Mutations in a minibinder against an IS200-like transposase domain

The site poses a problem of mixed chemistry. Its helices, strands and loops place acidic and basic side chains among aromatic and aliphatic ones, so a binder must cover nonpolar surface while accommodating the charges around it. The target is a transposase IS200-like domain-containing protein from Pseudomonadota, and the binder has 73 residues. All structures and effects described here are computed by a structural model and remain unverified by measurement.

Target sequence: MSNYRRNFTQGGIYFFTIVLQDRTSDLLVRYIDEFRCAYKETVEKYSFETIAITILPDHLHLILQLPENDDDYSIRLKFLKTRFTQKIPKEHRNPNFSREKRNEAGIWQRRFWEHYIRDEEDLEKHIAYTYYNPVKHNYVKNVSDWAYSSFHKDVQNGKFPMDWGSDVKNDMLSLYQWDM

Starting binder sequence: MEVDKFSEKDLETVIKELREFLKEYGGEGTAAKALKEVLKNSKNEKVKKILSYLYSNYDIREVIVFFFSYEIF

In silico complex, binder last:
Amino acid sequence: MSNYRRNFTQGGIYFFTIVLQDRTSDLLVRYIDEFRCAYKETVEKYSFETIAITILPDHLHLILQLPENDDDYSIRLKFLKTRFTQKIPKEHRNPNFSREKRNEAGIWQRRFWEHYIRDEEDLEKHIAYTYYNPVKHNYVKNVSDWAYSSFHKDVQNGKFPMDWGSDVKNDMLSLYQWDM
Amino acid sequence: MEVDKFSEKDLETVIKELREFLKEYGGEGTAAKALKEVLKNSKNEKVKKILSYLYSNYDIREVIVFFFSYEIF
Repeated sequence: MSNYRRNFTQGGIYFFTIVLQDRTSDLLVRYIDEFRCAYKETVEKYSFETIAITILPDHLHLILQLPENDDDYSIRLKFLKTRFTQKIPKEHRNPNFSREKRNEAGIWQRRFWEHYIRDEEDLEKHIAYTYYNPVKHNYVKNVSDWAYSSFHKDVQNGKFPMDWGSDVKNDMLSLYQWDM
Repeated sequence: MEVDKFSEKDLETVIKELREFLKEYGGEGTAAKALKEVLKNSKNEKVKKILSYLYSNYDIREVIVFFFSYEIF
């Protein structure tokens, strides 16, 4: 039975992977409070519904649903990245001059992965991937132990068991080619 | 999990201390470690009493789910 039921006739549902330029960085979790603030400001300015989010030290996975009459996910992601960059010390911005010229914010990769969610099965697979990602990257052994995720809210709301992810097969991981 | 006996303000203080601990650990901090270390090291007696009570009466994963369910992004 699907744990997530969505009205796909409302706004579009999208999955994103958004990545820092420095893949050895921990900026997203080191400055998690600044990220929370930037995220809140983005939702307030350019409303959307958060379906699932996981924040890793150097990248994040986000599933959101846009309002019914608004397809501009680009302005939302640009605003989020800009506001986060503005809230952290300037010393983290692009240590390489040529990268700064090619990158608006100086800390983010220019490209991000985008996937339009077609149906409930597609949504469930991407939510599962989003929540399992910290285990896949070996930050934690159990999904519930990763603090920087909406997983715990979903458990509290009955959408996932708290021990979810203990039986995830490796073939599930190979299906997600958008992971860095 | 039964938390009705604790004030919302005191529960928010626990959340604040957990978040502060995790910031010191960067990406290496875990929810379980944050709970353990805040219980051990907090100078706030209400925080210690709340966490001690919850540790004695519930599975650690239930405690994690409660305190990290308000991680709004």

At the start, binder helix 1 faces target Asp33 and Arg36, the beginning of helix 2 meets target Asp145, and helix 4 lies along target His152, Val155, Gln156 and Met162. Each candidate is compared with the parent sequence, the best design up to that point. Mutations always refer to the binder.

(1) Predicted binding after G26D, G27V, I64G and S69T is greatly reduced. In the parent, loop residues Gly26 and Gly27 only graze the target, as does Ile64 in helix 4, while Ser69 hydrogen-bonds to target Gln156. The candidate cannot be placed reliably on the target. Replacing loop glycines could strain the backbone, and a new glycine could weaken helix 4, but no single mutation can be blamed. The parent stands.

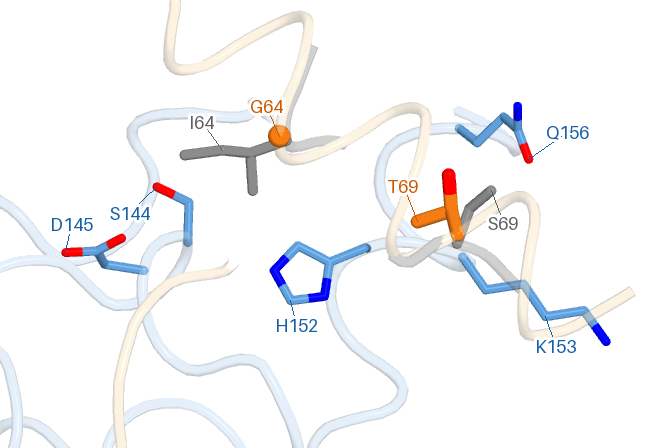
S69T and I64G overlaid on the earlier design's pose near target Asp145, His152 and Gln156, with old side chains gray, new ones orange and target residues blue. Throughout, dashed lines are the polar contacts of just the one model drawn; the discussion ignores those that don't recur across predictions.

(2) The predicted effect of F73W on affinity is beneficial. The binder's C-terminal Phe73 lies against target Phe35, Tyr39, Ile53 and Ile55. Tryptophan keeps these contacts, extends to target Arg36, Thr50 and Ser150, and adds a backbone hydrogen bond to target Lys153, although binder Ser69 loses its bond to target Gln156. The larger indole ring probably fills this mostly hydrophobic pocket more completely. F73W enters the parent sequence.

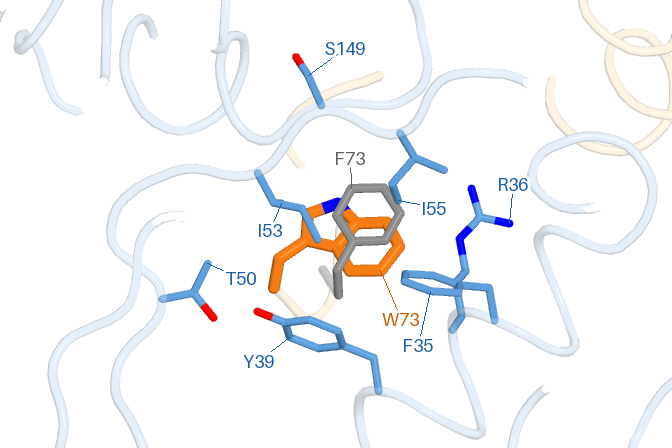
F73W among target Phe35, Arg36, Tyr39, Thr50, Ile53 and Ile55.

(3) The binder carrying G29T is predicted to underperform the parent by a wide margin. Neither residue makes a lasting contact with the target, so contacts do not explain the loss. The loop leading into helix 2 may need a backbone shape that is easy for glycine and difficult for β-branched threonine. Gly29 stays.

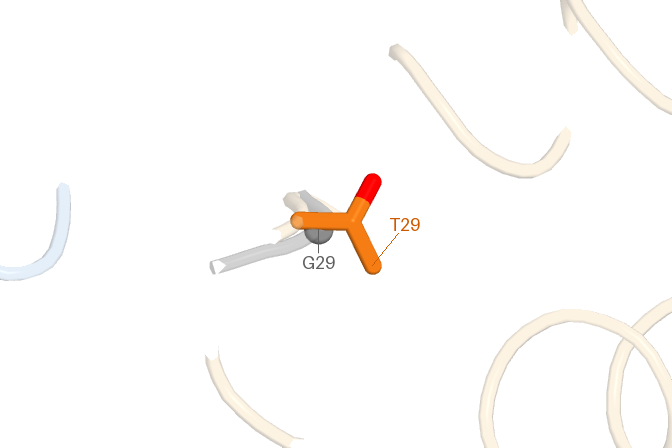
G29T, with no target residue close enough to be drawn.

(4) After K23A, A31K, R61Y and I72W, modelled binding falls sharply. In the parent, Lys23 forms a salt bridge with target Asp33, and Ala31 makes a backbone hydrogen bond with target Asp145. Arg61 touches target Met162, and Ile72 rests against target Arg36 and Lys40. The candidate has no dependable binding mode. Alanine cannot form the salt bridge and the other replacements may crowd the interface, but these effects are not separable. None is kept.

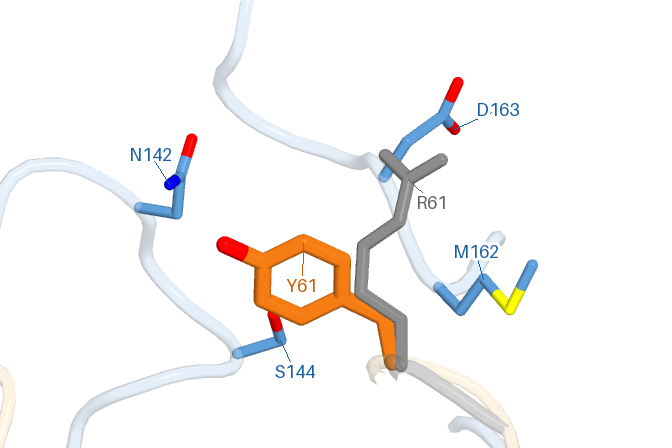
R61Y overlaid on the earlier design's pose near target Ser144, Met162 and Asp163.

(5) The expected effect of D59Y on affinity is detrimental. This loop position before helix 4 has no persistent target contact as either residue, and the only gain is a contact between binder Arg61 and target Asp163. The interface thus offers no clear explanation. Aspartate often caps the start of a helix, a role that tyrosine may fill poorly. The parent retains Asp59.

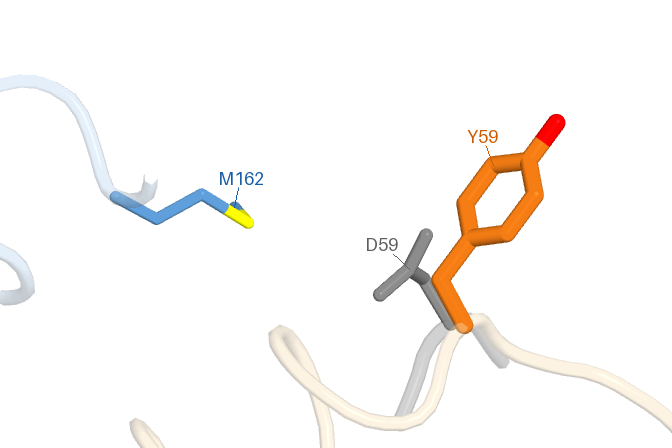
D59Y near target Met162.

(6) With V65I, the binder is predicted to roughly match the parent. Val65 in helix 4 contacts target Val155 and Gln156. Isoleucine, longer by a methylene group, also reaches target His152 and Met162, and binder Trp73 gains a contact with target Ile32. The surface appears to accept the extra bulk without rewarding it, and the mutation is not adopted here.

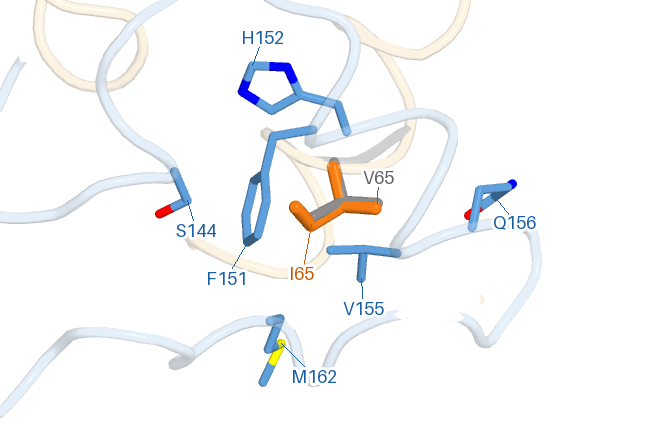
V65I beside target His152, Val155, Gln156 and Met162.

(7) Predicted binding after R19K, T30I, R61K and F68Y is much weaker. In the parent, Arg19 lies against target Arg36, Thr30 against Asp145, Arg61 against Met162, and Phe68 against Ala147 and His152. The model finds no convincing arrangement for the new complex. Even conservative changes may matter, since tyrosine brings a hydroxyl that needs room and a partner, but the cause is unresolved. All four mutations are discarded.

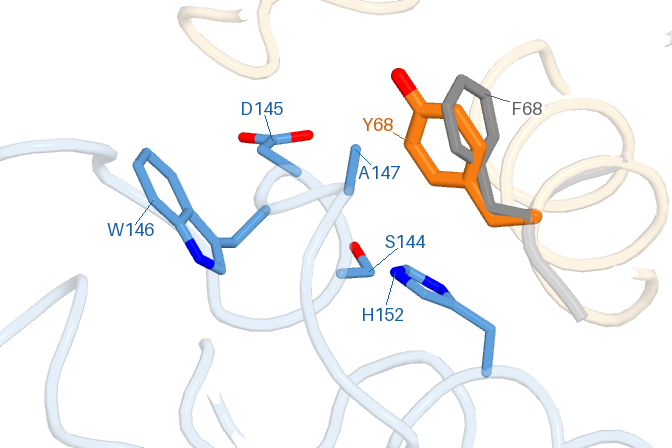
F68Y near target Asp145, Trp146, Ala147 and His152.

(8) The combined effect of G27P, A32T, R61N and V65I on computed affinity is favorable. Gly27 only skims the target, whereas proline sits against target Asp26, Pro57 and Tyr139 and may stiffen the binder loop. At the start of helix 2, Thr32 keeps alanine's backbone hydrogen bond to target Asp145 and adds another, presumably through its hydroxyl. Asn61 preserves the contact with target Met162, and Ile65 again extends to target His152 and Met162. V65I alone was about neutral, which suggests that the gain involves the other mutations, though none is isolated. All four pass into the parent sequence.

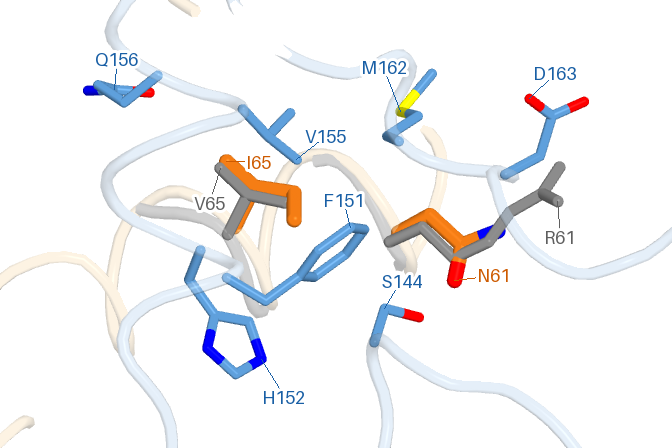
V65I and R61N near target His152, Val155, Gln156 and Met162.

(9) The binder carrying I15L is expected to bind about as well as the parent. Position 15 in helix 1 makes no sustained target contact before or after. Exchanging these similarly sized hydrophobic residues probably leaves the fold undisturbed. Ile15 remains.

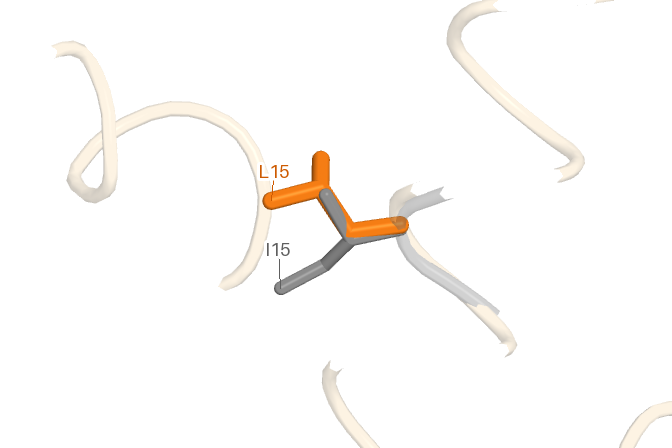
I15L, with no target residue near enough to be drawn.

(10) Modelled binding after E71M is reduced. Glu71, in the C-terminal loop, forms a salt bridge with target Arg36, while methionine offers it only a backbone hydrogen bond. Nearby, binder Ile72 gains contacts with target Tyr148 and Ser149, and Ser69 trades packing against target Gln156 for a hydrogen bond. Binder Arg19 loses contact with target Arg36, and Trp73 with target Phe35. The gains apparently fail to offset these losses and the missing charge pair. Glu71 is kept.

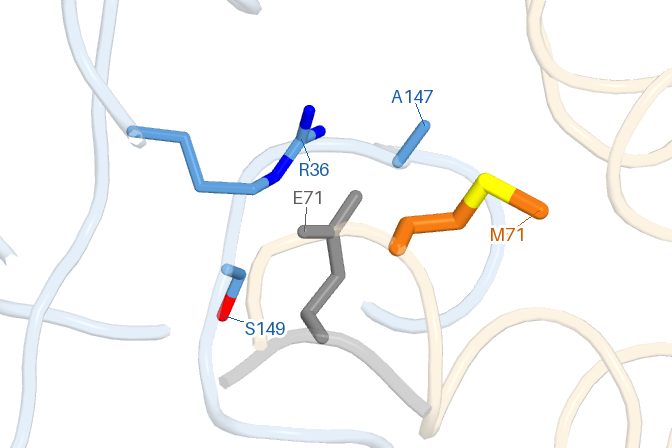
E71M near target Arg36, Ala147 and Ser149.

(11) The predicted effect of G29F, A31R, I64Y and I65W on affinity is strongly detrimental. In the parent, Gly29 brushes target Trp146, Ala31 sits against Asp145, Ile64 lightly touches Ser144, Asp145 and His152, and Ile65 meets the surface around Val155. Every replacement is larger, and the complex can no longer be modelled with confidence. Crowding is plausible but cannot be assigned to one position. The parent is unchanged.

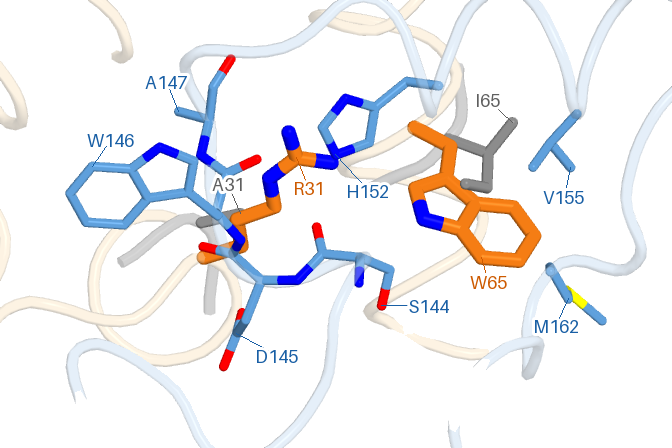
I65W and A31R overlaid on the earlier design's pose near target Asp145, His152, Val155 and Met162.

(12) Carrying G29T, the present parent is predicted to lose binding strength. Glycine's faint contact with target Trp146 disappears and threonine forms no stable replacement, although binder Pro27 gains a contact with target Val29. The penalty is smaller than in candidate 3, but its recurrence supports the inference that this loop prefers glycine's backbone freedom. Gly29 again stays.

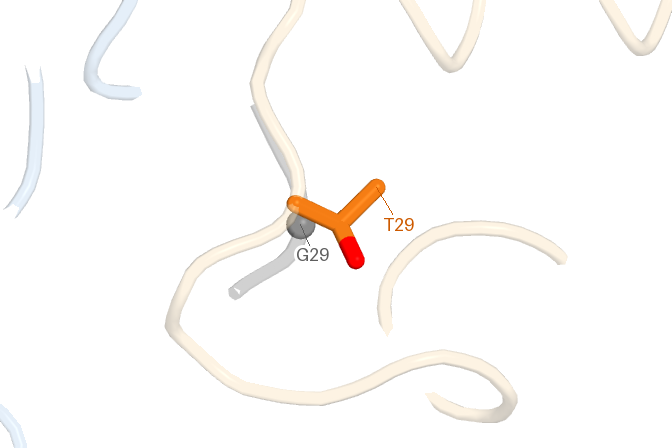
G29T, with no target residue within drawing range.

(13) Predicted binding after W73A is weaker. Tryptophan spans the target pocket lined by Phe35, Tyr39, Ile53 and Ile55, whereas alanine manages only a glancing contact with Tyr39. Together with candidate 2, this suggests that the pocket rewards a large ring that buries its nonpolar surface. Trp73 is retained.

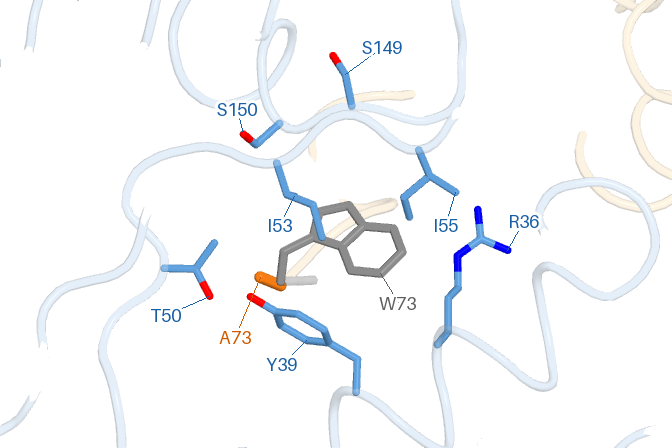
W73A near target Arg36, Tyr39, Thr50, Ile53 and Ile55.

(14) The expected effect of E71D on affinity is unfavorable. Aspartate keeps the negative charge but is shorter by a methylene group, and the salt bridge to target Arg36 disappears. Binder Arg19 also loses its contact with that arginine, as it does with E71M. Position 71 therefore seems to need both charge and reach, and the parent keeps glutamate.

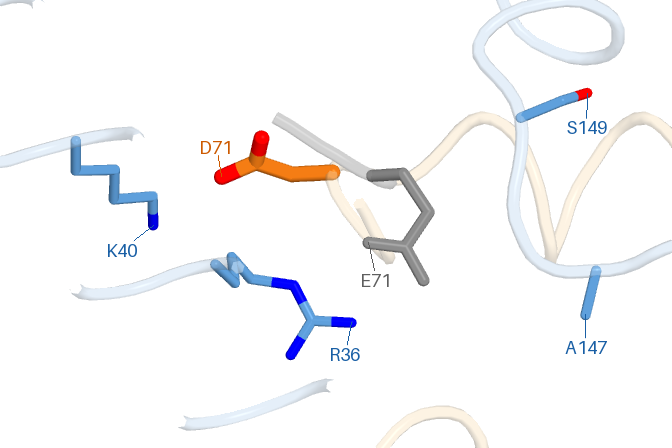
E71D near target Arg36 and Lys40.

(15) The binder carrying T30P is predicted to fall far short of the parent. Thr30, just before helix 2, contacts target Val140 and Asp145, and proline keeps only the latter. That change seems small for so large a loss. Proline also lacks threonine's hydroxyl and backbone NH, and may distort the turn that presents binder Ala31 and Thr32 to target Asp145. The mutation is dropped.

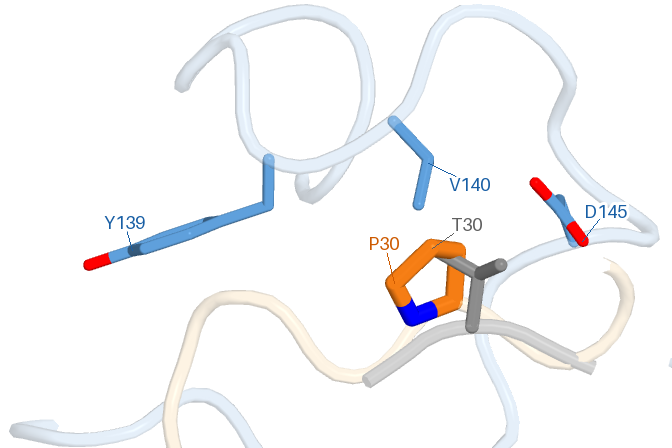
T30P near target Tyr139, Val140 and Asp145.

(16) After R19I, computed binding is greatly reduced. Arg19 in helix 1 lies against target Arg36 despite their like charges, while isoleucine loses this contact and only grazes target Asp33. Flat guanidinium groups can stack, especially with a carboxylate such as binder Glu71 nearby, so the contact may be worth more than the repulsion costs. Arg19 stays.

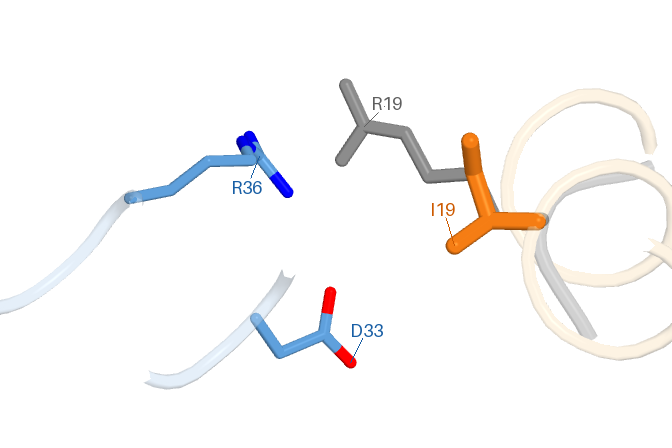
R19I near target Asp33 and Arg36.

(17) The predicted effect of G26Y, N61Y, I64Y and W73K on affinity is severely detrimental. In the parent, Gly26 and Ile64 make only marginal contacts, Asn61 touches target Met162, and Trp73 occupies the hydrophobic pocket. No trustworthy placement emerges for the candidate. Charged lysine is probably a poor fit for that pocket, but the three tyrosines may also contribute. None is carried forward.

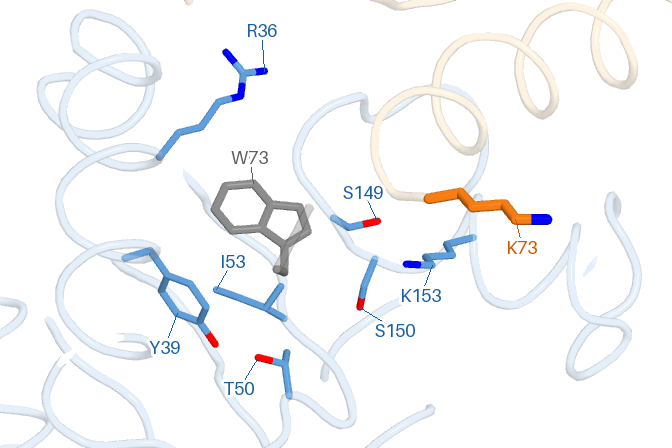
W73K overlaid on the earlier design's pose near target Arg36, Tyr39, Thr50 and Ile53.

(18) With R19Y, the binder is predicted to underperform the parent. Tyrosine removes the like-charge pairing and still lies against target Arg36. The loss is milder than with isoleucine, consistent with a flat side chain preserving some stacking, though the contacts do not show why arginine does better still. The parent keeps Arg19.

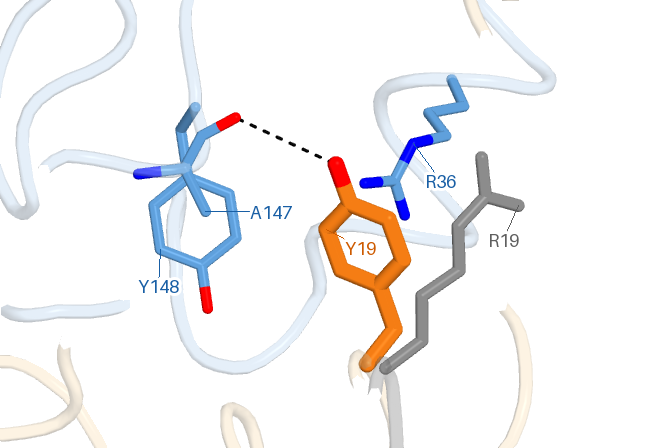
R19Y near target Arg36, Ala147 and Tyr148.

The best design overall is candidate 8, which carries G27P, A32T, R61N, V65I and F73W. It is predicted to bind far better than the starting binder, and its interface is modelled with confidence.

Final binder sequence: MEVDKFSEKDLETVIKELREFLKEYGPEGTATKALKEVLKNSKNEKVKKILSYLYSNYDINEVIIFFFSYEIW

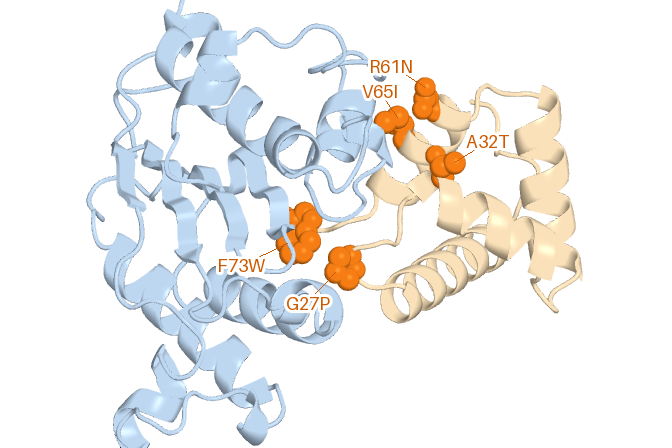
The whole final complex, with the target pale blue, the binder pale orange and side chains that differ from the start as orange spheres.

For this target, the predictions favor a large aromatic residue at binder position 73, with tryptophan the best of those tried in the pocket of target Phe35, Tyr39, Ile53 and Ile55. Around target Arg36, they favor glutamate at binder position 71, long enough for a salt bridge, and arginine at 19 despite the like charge. Binder Lys23 pairs with target Asp33, although its contribution is not tested alone.

At target Asp145, the favored arrangement is binder Gly29 and Thr30 leading into the hydrogen-bonding backbone of Ala31 and Thr32. Pro27, which meets target Pro57 and Tyr139, is supported only in combination, as are Thr32 and Asn61. Along helix 4, valine or isoleucine serves at position 65, while Asn61, Glu62, Phe68 and Ser69 help cover the target surface around His152, Gln156 and Met162.

The predictions argue against a small residue at binder position 73, a shorter or neutral one at 71, isoleucine or tyrosine at 19, and adding several bulky side chains at once. They also disfavor threonine at 29, proline at 30 and tyrosine at 59, which suggests that the loops leading into the binder's helices matter even where they have little contact with the target.